# Designing a minibinder for a PAS domain-containing protein

The target is a PAS domain-containing protein from Alphaproteobacteria.

Target sequence: METYSSLNAAGKFEALLAYWLRLKEEEGGVPRRSNLNPVAIRDLLPFVFLMERRAPDDLLVRLSGTALDAISPMPMTGANYLDLCPDETRDMVADMVTTVLMTPCGHRFKREATFQNGKSHEITTLSLPMTSEQGECRYIVGVSASKTDLMPANIQPGRYVAVKVLQSEFVDLGYGLPDAAK

Starting binder sequence: MVLLRLLTPPSGASYLADDPDFARDFAEKALFRFGDAPVTYVAVRYGDRSRTKRAPNITKDAARREIEAVLGQ

Co-folded model of the target and the binder:
Amino acid sequence: METYSSLNAAGKFEALLAYWLRLKEEEGGVPRRSNLNPVAIRDLLPFVFLMERRAPDDLLVRLSGTALDAISPMPMTGANYLDLCPDETRDMVADMVTTVLMTPCGHRFKREATFQNGKSHEITTLSLPMTSEQGECRYIVGVSASKTDLMPANIQPGRYVAVKVLQSEFVDLGYGLPDAAK
Amino acid sequence: MVLLRLLTPPSGASYLADDPDFARDFAEKALFRFGDAPVTYVAVRYGDRSRTKRAPNITKDAARREIEAVLGQ
């Protein structure tokens, strides 16, 4: 049964997190977005995204790799990511991003996403905070991996119609974790 | 803002840069990352100016020239 290799997901997440932690050590804090180097994440680039939070409800997609674009209902770069989410999950996603940026902390989010064409993909995302040149924590760099092949040439997924949360956990980056849902 | 797209199938990315300097920086890093893999598509848009080049093997210098034709004006 090889629907999605957790080794592939684990390898991608470990690579991005190790890179981010190296930047943190070098910079002495949450890394600046301008220090993100595609060379250092070379095997990850098709699976990487970068978002800028311009407002709590405005998550501008600045970077989107080709594998992510293949499973997206529309080109992501230049879009507000929240507009791509099902209406019922929009506030949850916005809250998760706020938590990542304000704590700061990492986030691993596994969900089953169902598209307009009736197909479902199990997608896991690692999200990590980054700062502006002014030190404002308002960027998310992340990597997504699908349980199925992320680059299925024959898939026309359409719009997201449903999301089922399978796992959501925050990652301590050296600044603690948010209060649990206690 | 500058919209930049670079493809080396099946890989590639689209990037929305703050200004021409960020776009140039991303382009240089992405082209380096692609190494010997053939670049088959370069698109860049900045304001009213845009260029698109599609060819079997766009050299790094050719890709840079297309980008600079938009950003250097």

All structures and binding effects described here are computed predictions rather than measurements.

## 1. P10Y+S14R

Binder P10, in a loop, makes a backbone hydrogen bond to target T66. S14, on the binder's second strand, pairs backbones with target S64, and both packs against and hydrogen-bonds to target T77. The variant is predicted to bind more loosely than the start, which remains the running best. It has no reliably modelled pose, and neither mutation can be blamed individually.

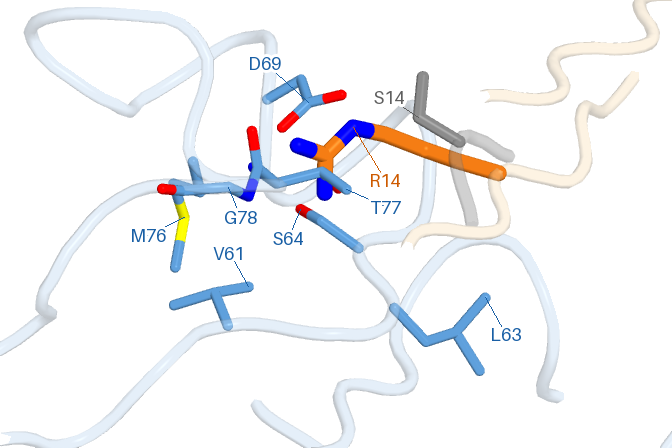
S14R laid onto the starting pose, with the old side chain gray, the new one orange and target residues, including S64, D69 and T77, blue. The close-ups each come from a single predicted structure, whose polar contacts are dashed; a bond that most other predictions lack is treated as absent in the text.

## 2. F26A

F26, on the binder's first helix, rests against target P38 and L63. Predicted affinity declines from the running best, and the binder cannot be placed with confidence. The large ring probably supplies hydrophobic packing that alanine's methyl group cannot replace.

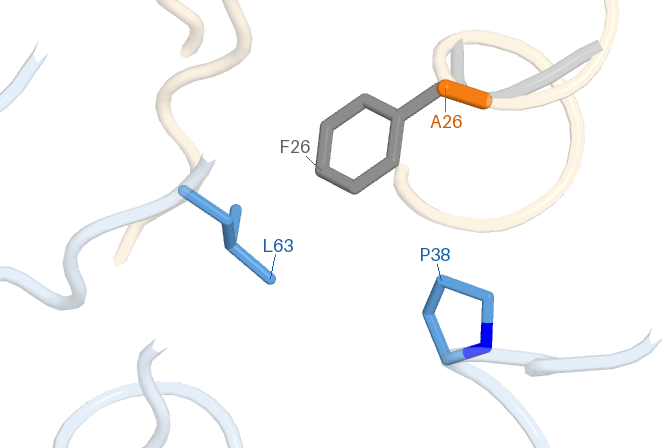
F26A laid onto the starting pose, with target P38 and L63.

## 3. D18N

Binder D18 reaches from a loop to form salt bridges with target R33 and R62. After D18N, the binder is expected to lose affinity relative to the running best. No dependable pose emerges. Asparagine is about the same size as aspartate but neutral, which suggests that the negative charge matters beside these arginines.

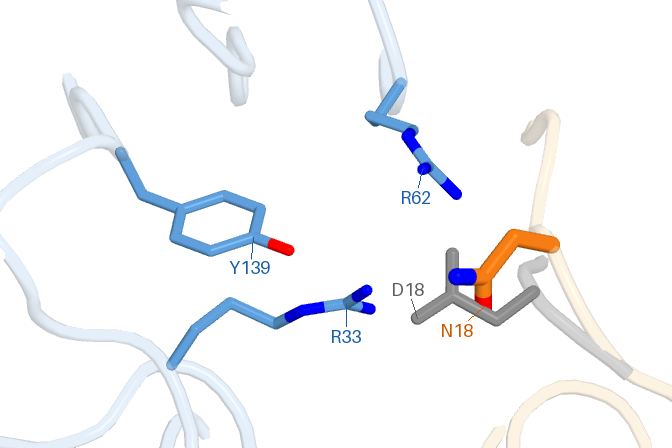
D18N laid onto the starting pose, with target R33, R62 and Y139.

## 4. F22E

F22, on the binder's first helix, only grazes target R33 and S34. In the modelled complex, the F22E variant binds far more favorably than the running best and takes its place. The new glutamate forms a salt bridge with target R33. The gain likely comes from exchanging an underused hydrophobic ring for a charge that complements the target.

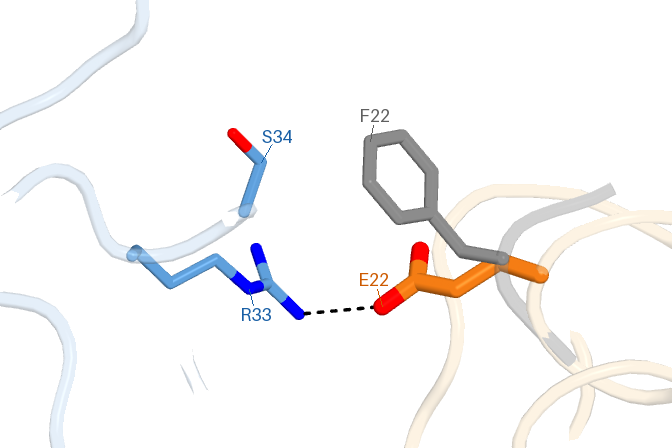
F22E with target R33 and S34.

## 5. S11H

Binder S11, on the second strand, lightly touches target P46 and T66. Binding is predicted to be looser than with the running best. Histidine makes the same marginal contacts despite its larger size, so the contacts do not explain the loss.

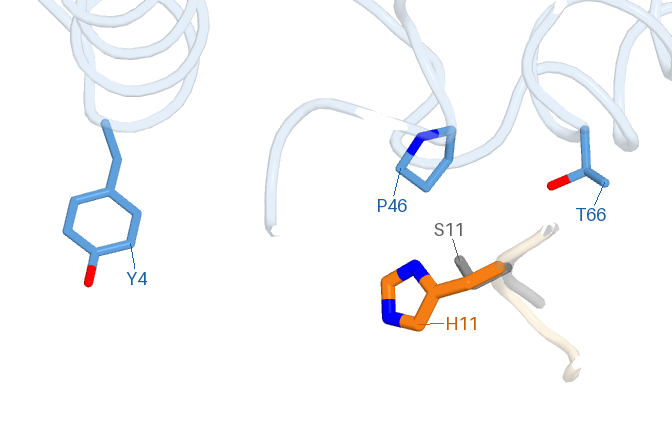
S11H with target Y4, P46 and T66.

## 6. M1Q

M1, at the binder's N-terminus, brushes target R62. The prediction for M1Q is a decline in affinity from the running best. Glutamine brushes target L60 instead, and binder L16 stops packing against target R62. The cost may therefore be indirect, with a peripheral residue influencing a more central contact.

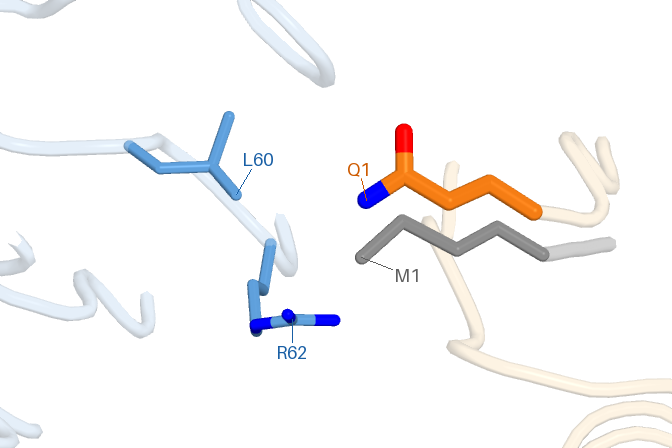
M1Q with target L60 and R62.

## 7. R33A

The binder's own R33, on its first helix, lies against target R42 and forms a salt bridge with target D43. After R33A, the binder is expected to gain affinity, and this variant becomes the running best. Alanine gives up the salt bridge and packs against target V39. A small side chain may let the helix sit more comfortably, and it also removes a positive charge from beside target R42.

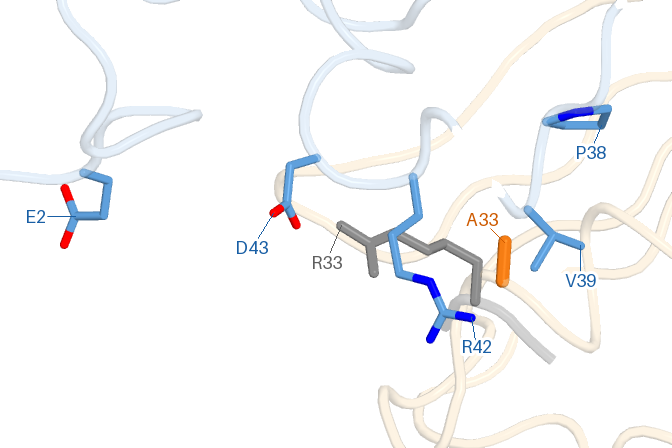
Binder R33A with target V39, R42 and D43.

## 8. Y15R

Binder Y15, on the second strand, hydrogen-bonds to target R33 and leans on target L63. As modelled, the Y15R variant binds less favorably than the running best. Arginine keeps the L63 contact but replaces the hydrogen bond with a positive charge close to target R33. The likely repulsion seems to outweigh a salt bridge that binder D18 regains with that same arginine.

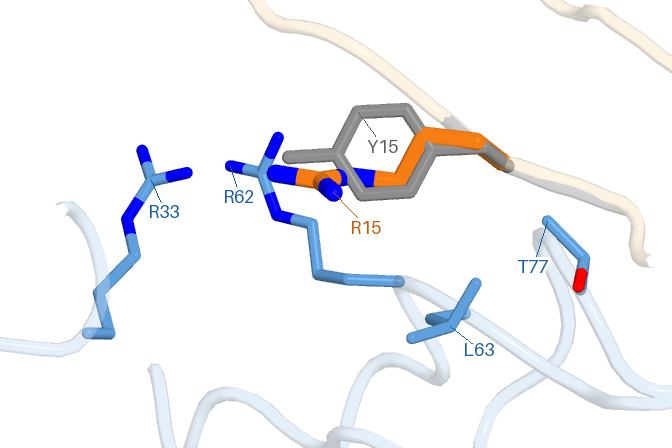
Y15R with target R33, R62, L63 and T77.

## 9. A33M

Binder A33 sits against target V39. With methionine here, predicted binding is far looser than with the running best. The longer side chain reaches target V39, R42 and L45, and the residue adds a backbone hydrogen bond to R42, but binder P10 loses its packing against target Y4. The extra bulk may nudge the binder out of position even as it adds local contacts.

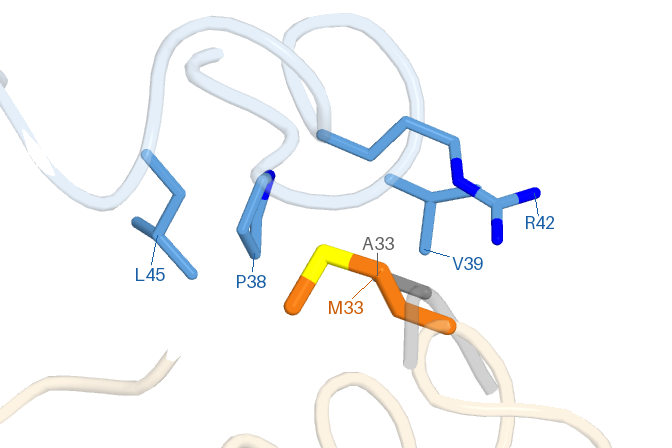
A33M with target P38, V39, R42 and L45.

## 10. K29I

K29, on the binder's first helix, lies across target P38 and V39. Computed affinity drops steeply from the running best. Isoleucine retains only the P38 contact, and binder F26 loses its own contact with that proline. Lysine's slender, flexible chain probably fits this surface in a way that a short, branched one cannot.

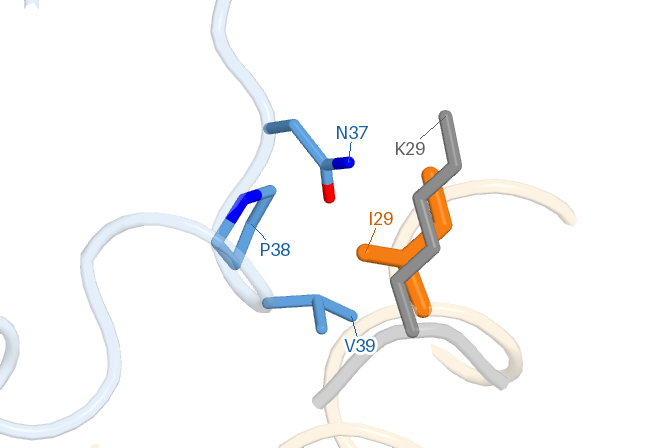
K29I with target N37, P38 and V39.

## 11. K29W

The same binder lysine, lying over target P38 and V39, now becomes tryptophan. After K29W, a large loss in affinity is expected relative to the running best. Tryptophan hydrogen-bonds to the backbone of target L36 and packs against target P38, I41 and L45. Elsewhere, binder Y15 picks up target R62, binder A33 shifts from target V39 to P38, and binder F26 again loses P38. Both replacements for K29 disturb F26, suggesting that lysine works partly by leaving that ring in place.

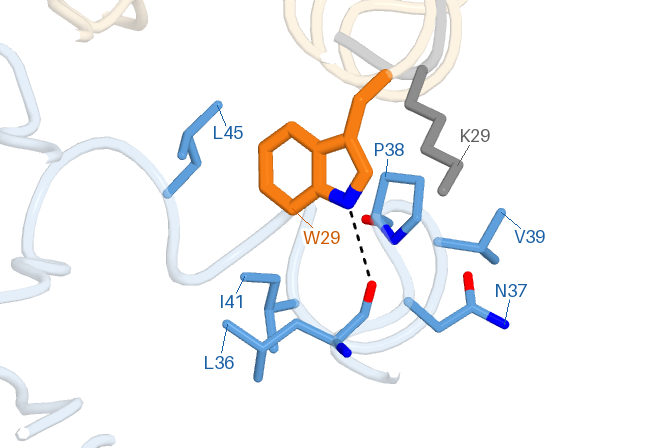
K29W with target L36, P38, I41 and L45.

## 12. S11A

In the running best, binder S11 only skims target Y4, P46 and T66. In the modelled complex, the S11A variant binds less favorably. Alanine skims the same residues, so the contacts again offer no explanation. With both a larger and a smaller replacement faring worse, serine may suit the local backbone shape.

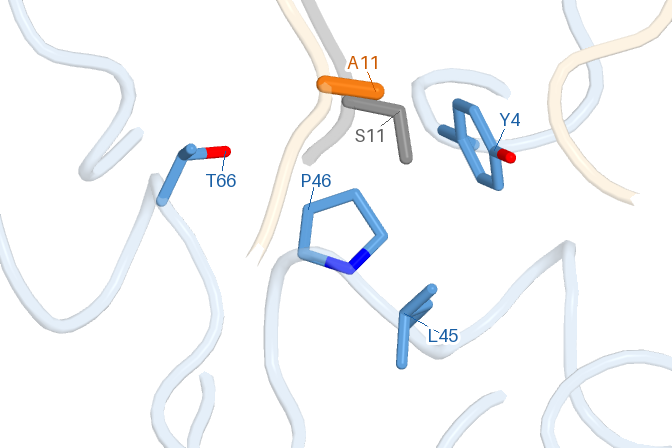
S11A with target Y4, L45, P46 and T66.

## 13. F32Y

Binder F32, on the first helix, packs against target V39. Predicted binding is about on par with the running best, and the mutation is not kept. Tyrosine makes the same contact, and its added hydroxyl appears to contribute little.

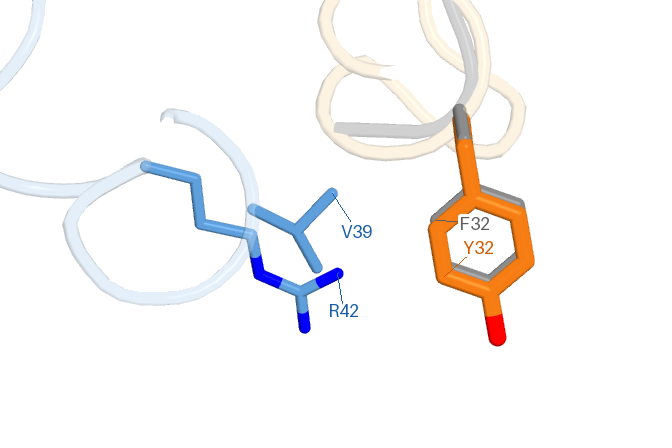
F32Y with target V39 and R42.

## 14. P10D+F32E

Binder P10 packs against target Y4 and makes a backbone hydrogen bond to target T66, while binder F32 rests on target V39. Predicted affinity improves, and both mutations carry forward in the new running best.

D10 gives up the proline's contacts and just grazes target P46. E32 still rests on V39, and binder A33 gains packing against target R42. Added negative charge may suit this arginine-rich site, although neither new residue forms a salt bridge. Because the mutations arrive together, neither can take the credit alone.

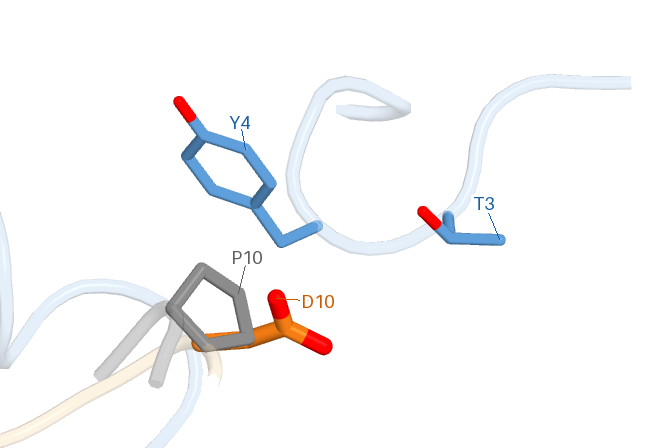
P10D with target T3 and Y4.

## 15. E22V+F26S

On the binder's first helix, E22 forms a salt bridge with target R33, and F26 covers target P38 and L63. After E22V+F26S, the binder is expected to have much lower affinity than the running best. Neither new residue keeps a consistent contact with the target, and binder Y15 loses its hydrogen bond to target R33. The earlier single mutations at these positions suggest that the lost charge and the lost ring both contribute.

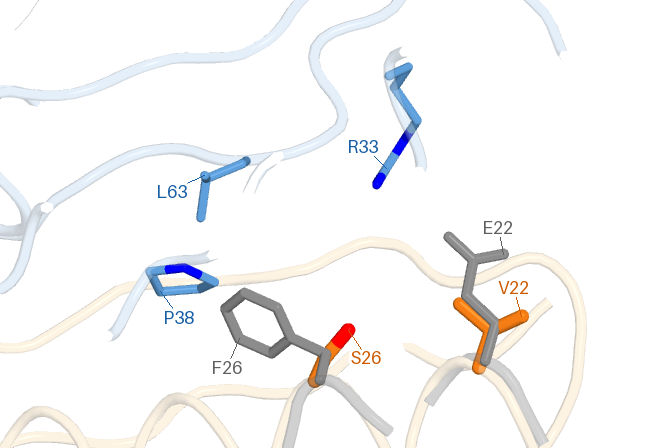
E22V+F26S with target R33, P38 and L63.

## 16. D18Y+A33Y

Binder D18 forms a salt bridge with target R62, and binder A33 tucks against target V39 and R42. The modelled variant binds far less favorably than the running best.

Y18 hydrogen-bonds to and packs against target E52, while Y33 spreads over target P38, V39, R42 and L45. Target R62 gains packing from binder Y15 and a salt bridge from binder E22, but binder F26 loses target P38. The effects cannot be separated here, though D18N and A33M suggest that removing the charge and adding the bulk could each be costly.

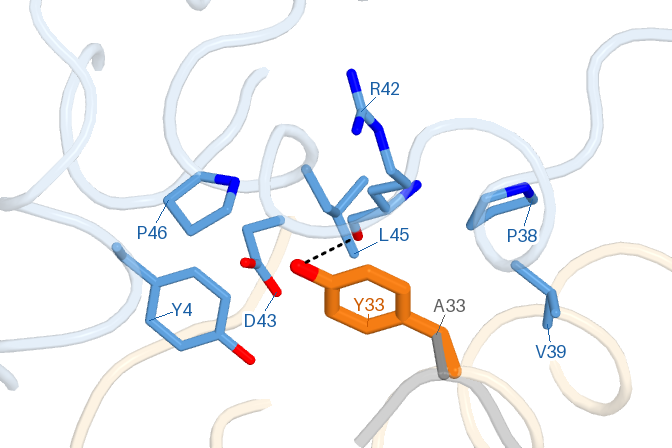
A33Y with target P38, V39, R42 and L45.

## 17. G12D+Y15D

On the binder's second strand, G12 pairs backbones with target T66, while Y15 hydrogen-bonds to target R33 and packs against target L63. The variant is predicted to bind far more loosely than the running best, and its pose is too uncertain to assign contacts. A side chain at position 12 might crowd the strand pairing, losing the tyrosine ring might weaken packing, or both.

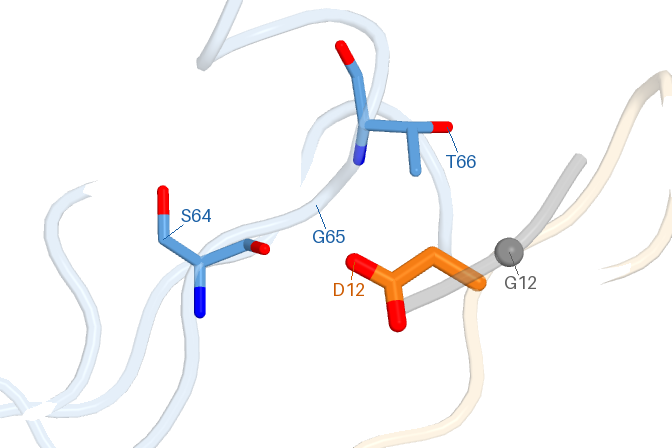
G12D with target S64, G65 and T66.

## 18. S14R

Binder S14 pairs backbones with target S64, packs against target T77 and makes a backbone hydrogen bond to it. Predicted affinity shows no real departure from the running best, so serine stays.

Arginine preserves the S64 pairing, forms a salt bridge with target D69 and packs against target P75 and T77, but loses the hydrogen bond to T77. These changes may roughly cancel. The result points toward P10Y as the problem in the first variant, although the binder has changed since then.

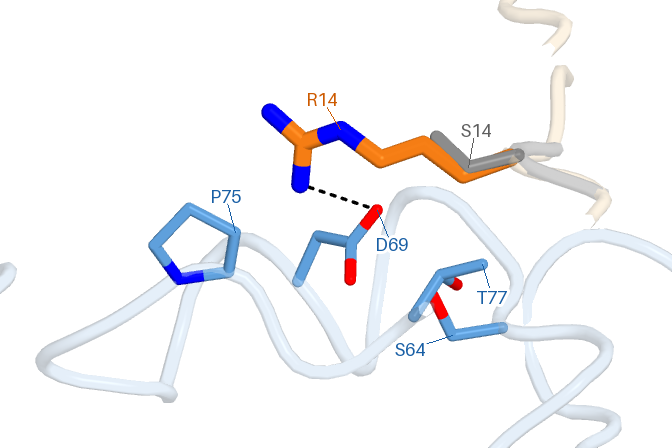
S14R with target S64, D69, P75 and T77.

## What this target wants from a binder

The overall best design is variant 14, which carries P10D+F22E+F32E+R33A relative to the start and is predicted to bind far more favorably, with a confidently modelled interface.

Final binder sequence: MVLLRLLTPDSGASYLADDPDEARDFAEKALEAFGDAPVTYVAVRYGDRSRTKRAPNITKDAARREIEAVLGQ

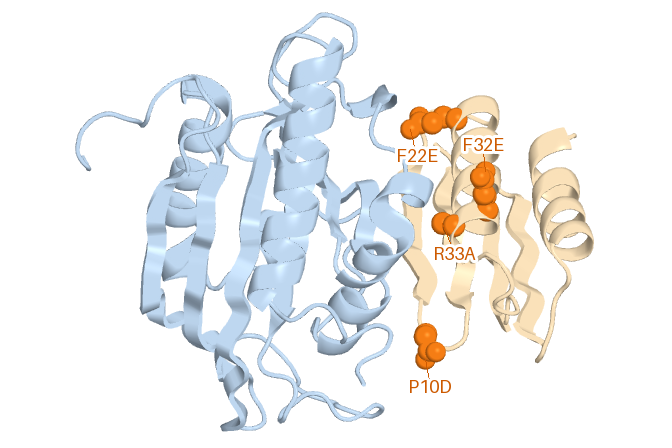
The whole final complex, with the target pale blue, the binder pale orange and side chains that differ from the start as orange spheres.

The predictions favor a binder that presents both a strand and a helix. Along the strand, binder G12, S14 and L16 pair backbones with target T66, S64 and R62, respectively. Position 14 accepts serine or arginine, while position 15 favors tyrosine, whose ring and hydroxyl suit target L63 and R33. Binder A13 and L16 add hydrophobic packing against target L45 and L60. From the binder's first strand, L3 touches target T77 and R5 forms a salt bridge with target D69.

Acidic side chains are favored at binder positions 18 and 22, facing target R62 and R33. Along the helix, the preferred fit is phenylalanine at 26 against target P38 and L63, flexible lysine at 29 over P38, and small alanine at 33 against V39 and R42. Binder position 32 is more tolerant, accepting phenylalanine, tyrosine or, together with P10D, glutamate.

The predictions argue against placing a positive charge beside target R33. On the binder, they also disfavor neutralizing D18, shrinking F26, putting isoleucine or tryptophan at 29, enlarging A33, and the tested replacements of the peripheral M1 and S11. Extra contacts from a bigger side chain are a poor trade in these models when they disturb the packing already in place.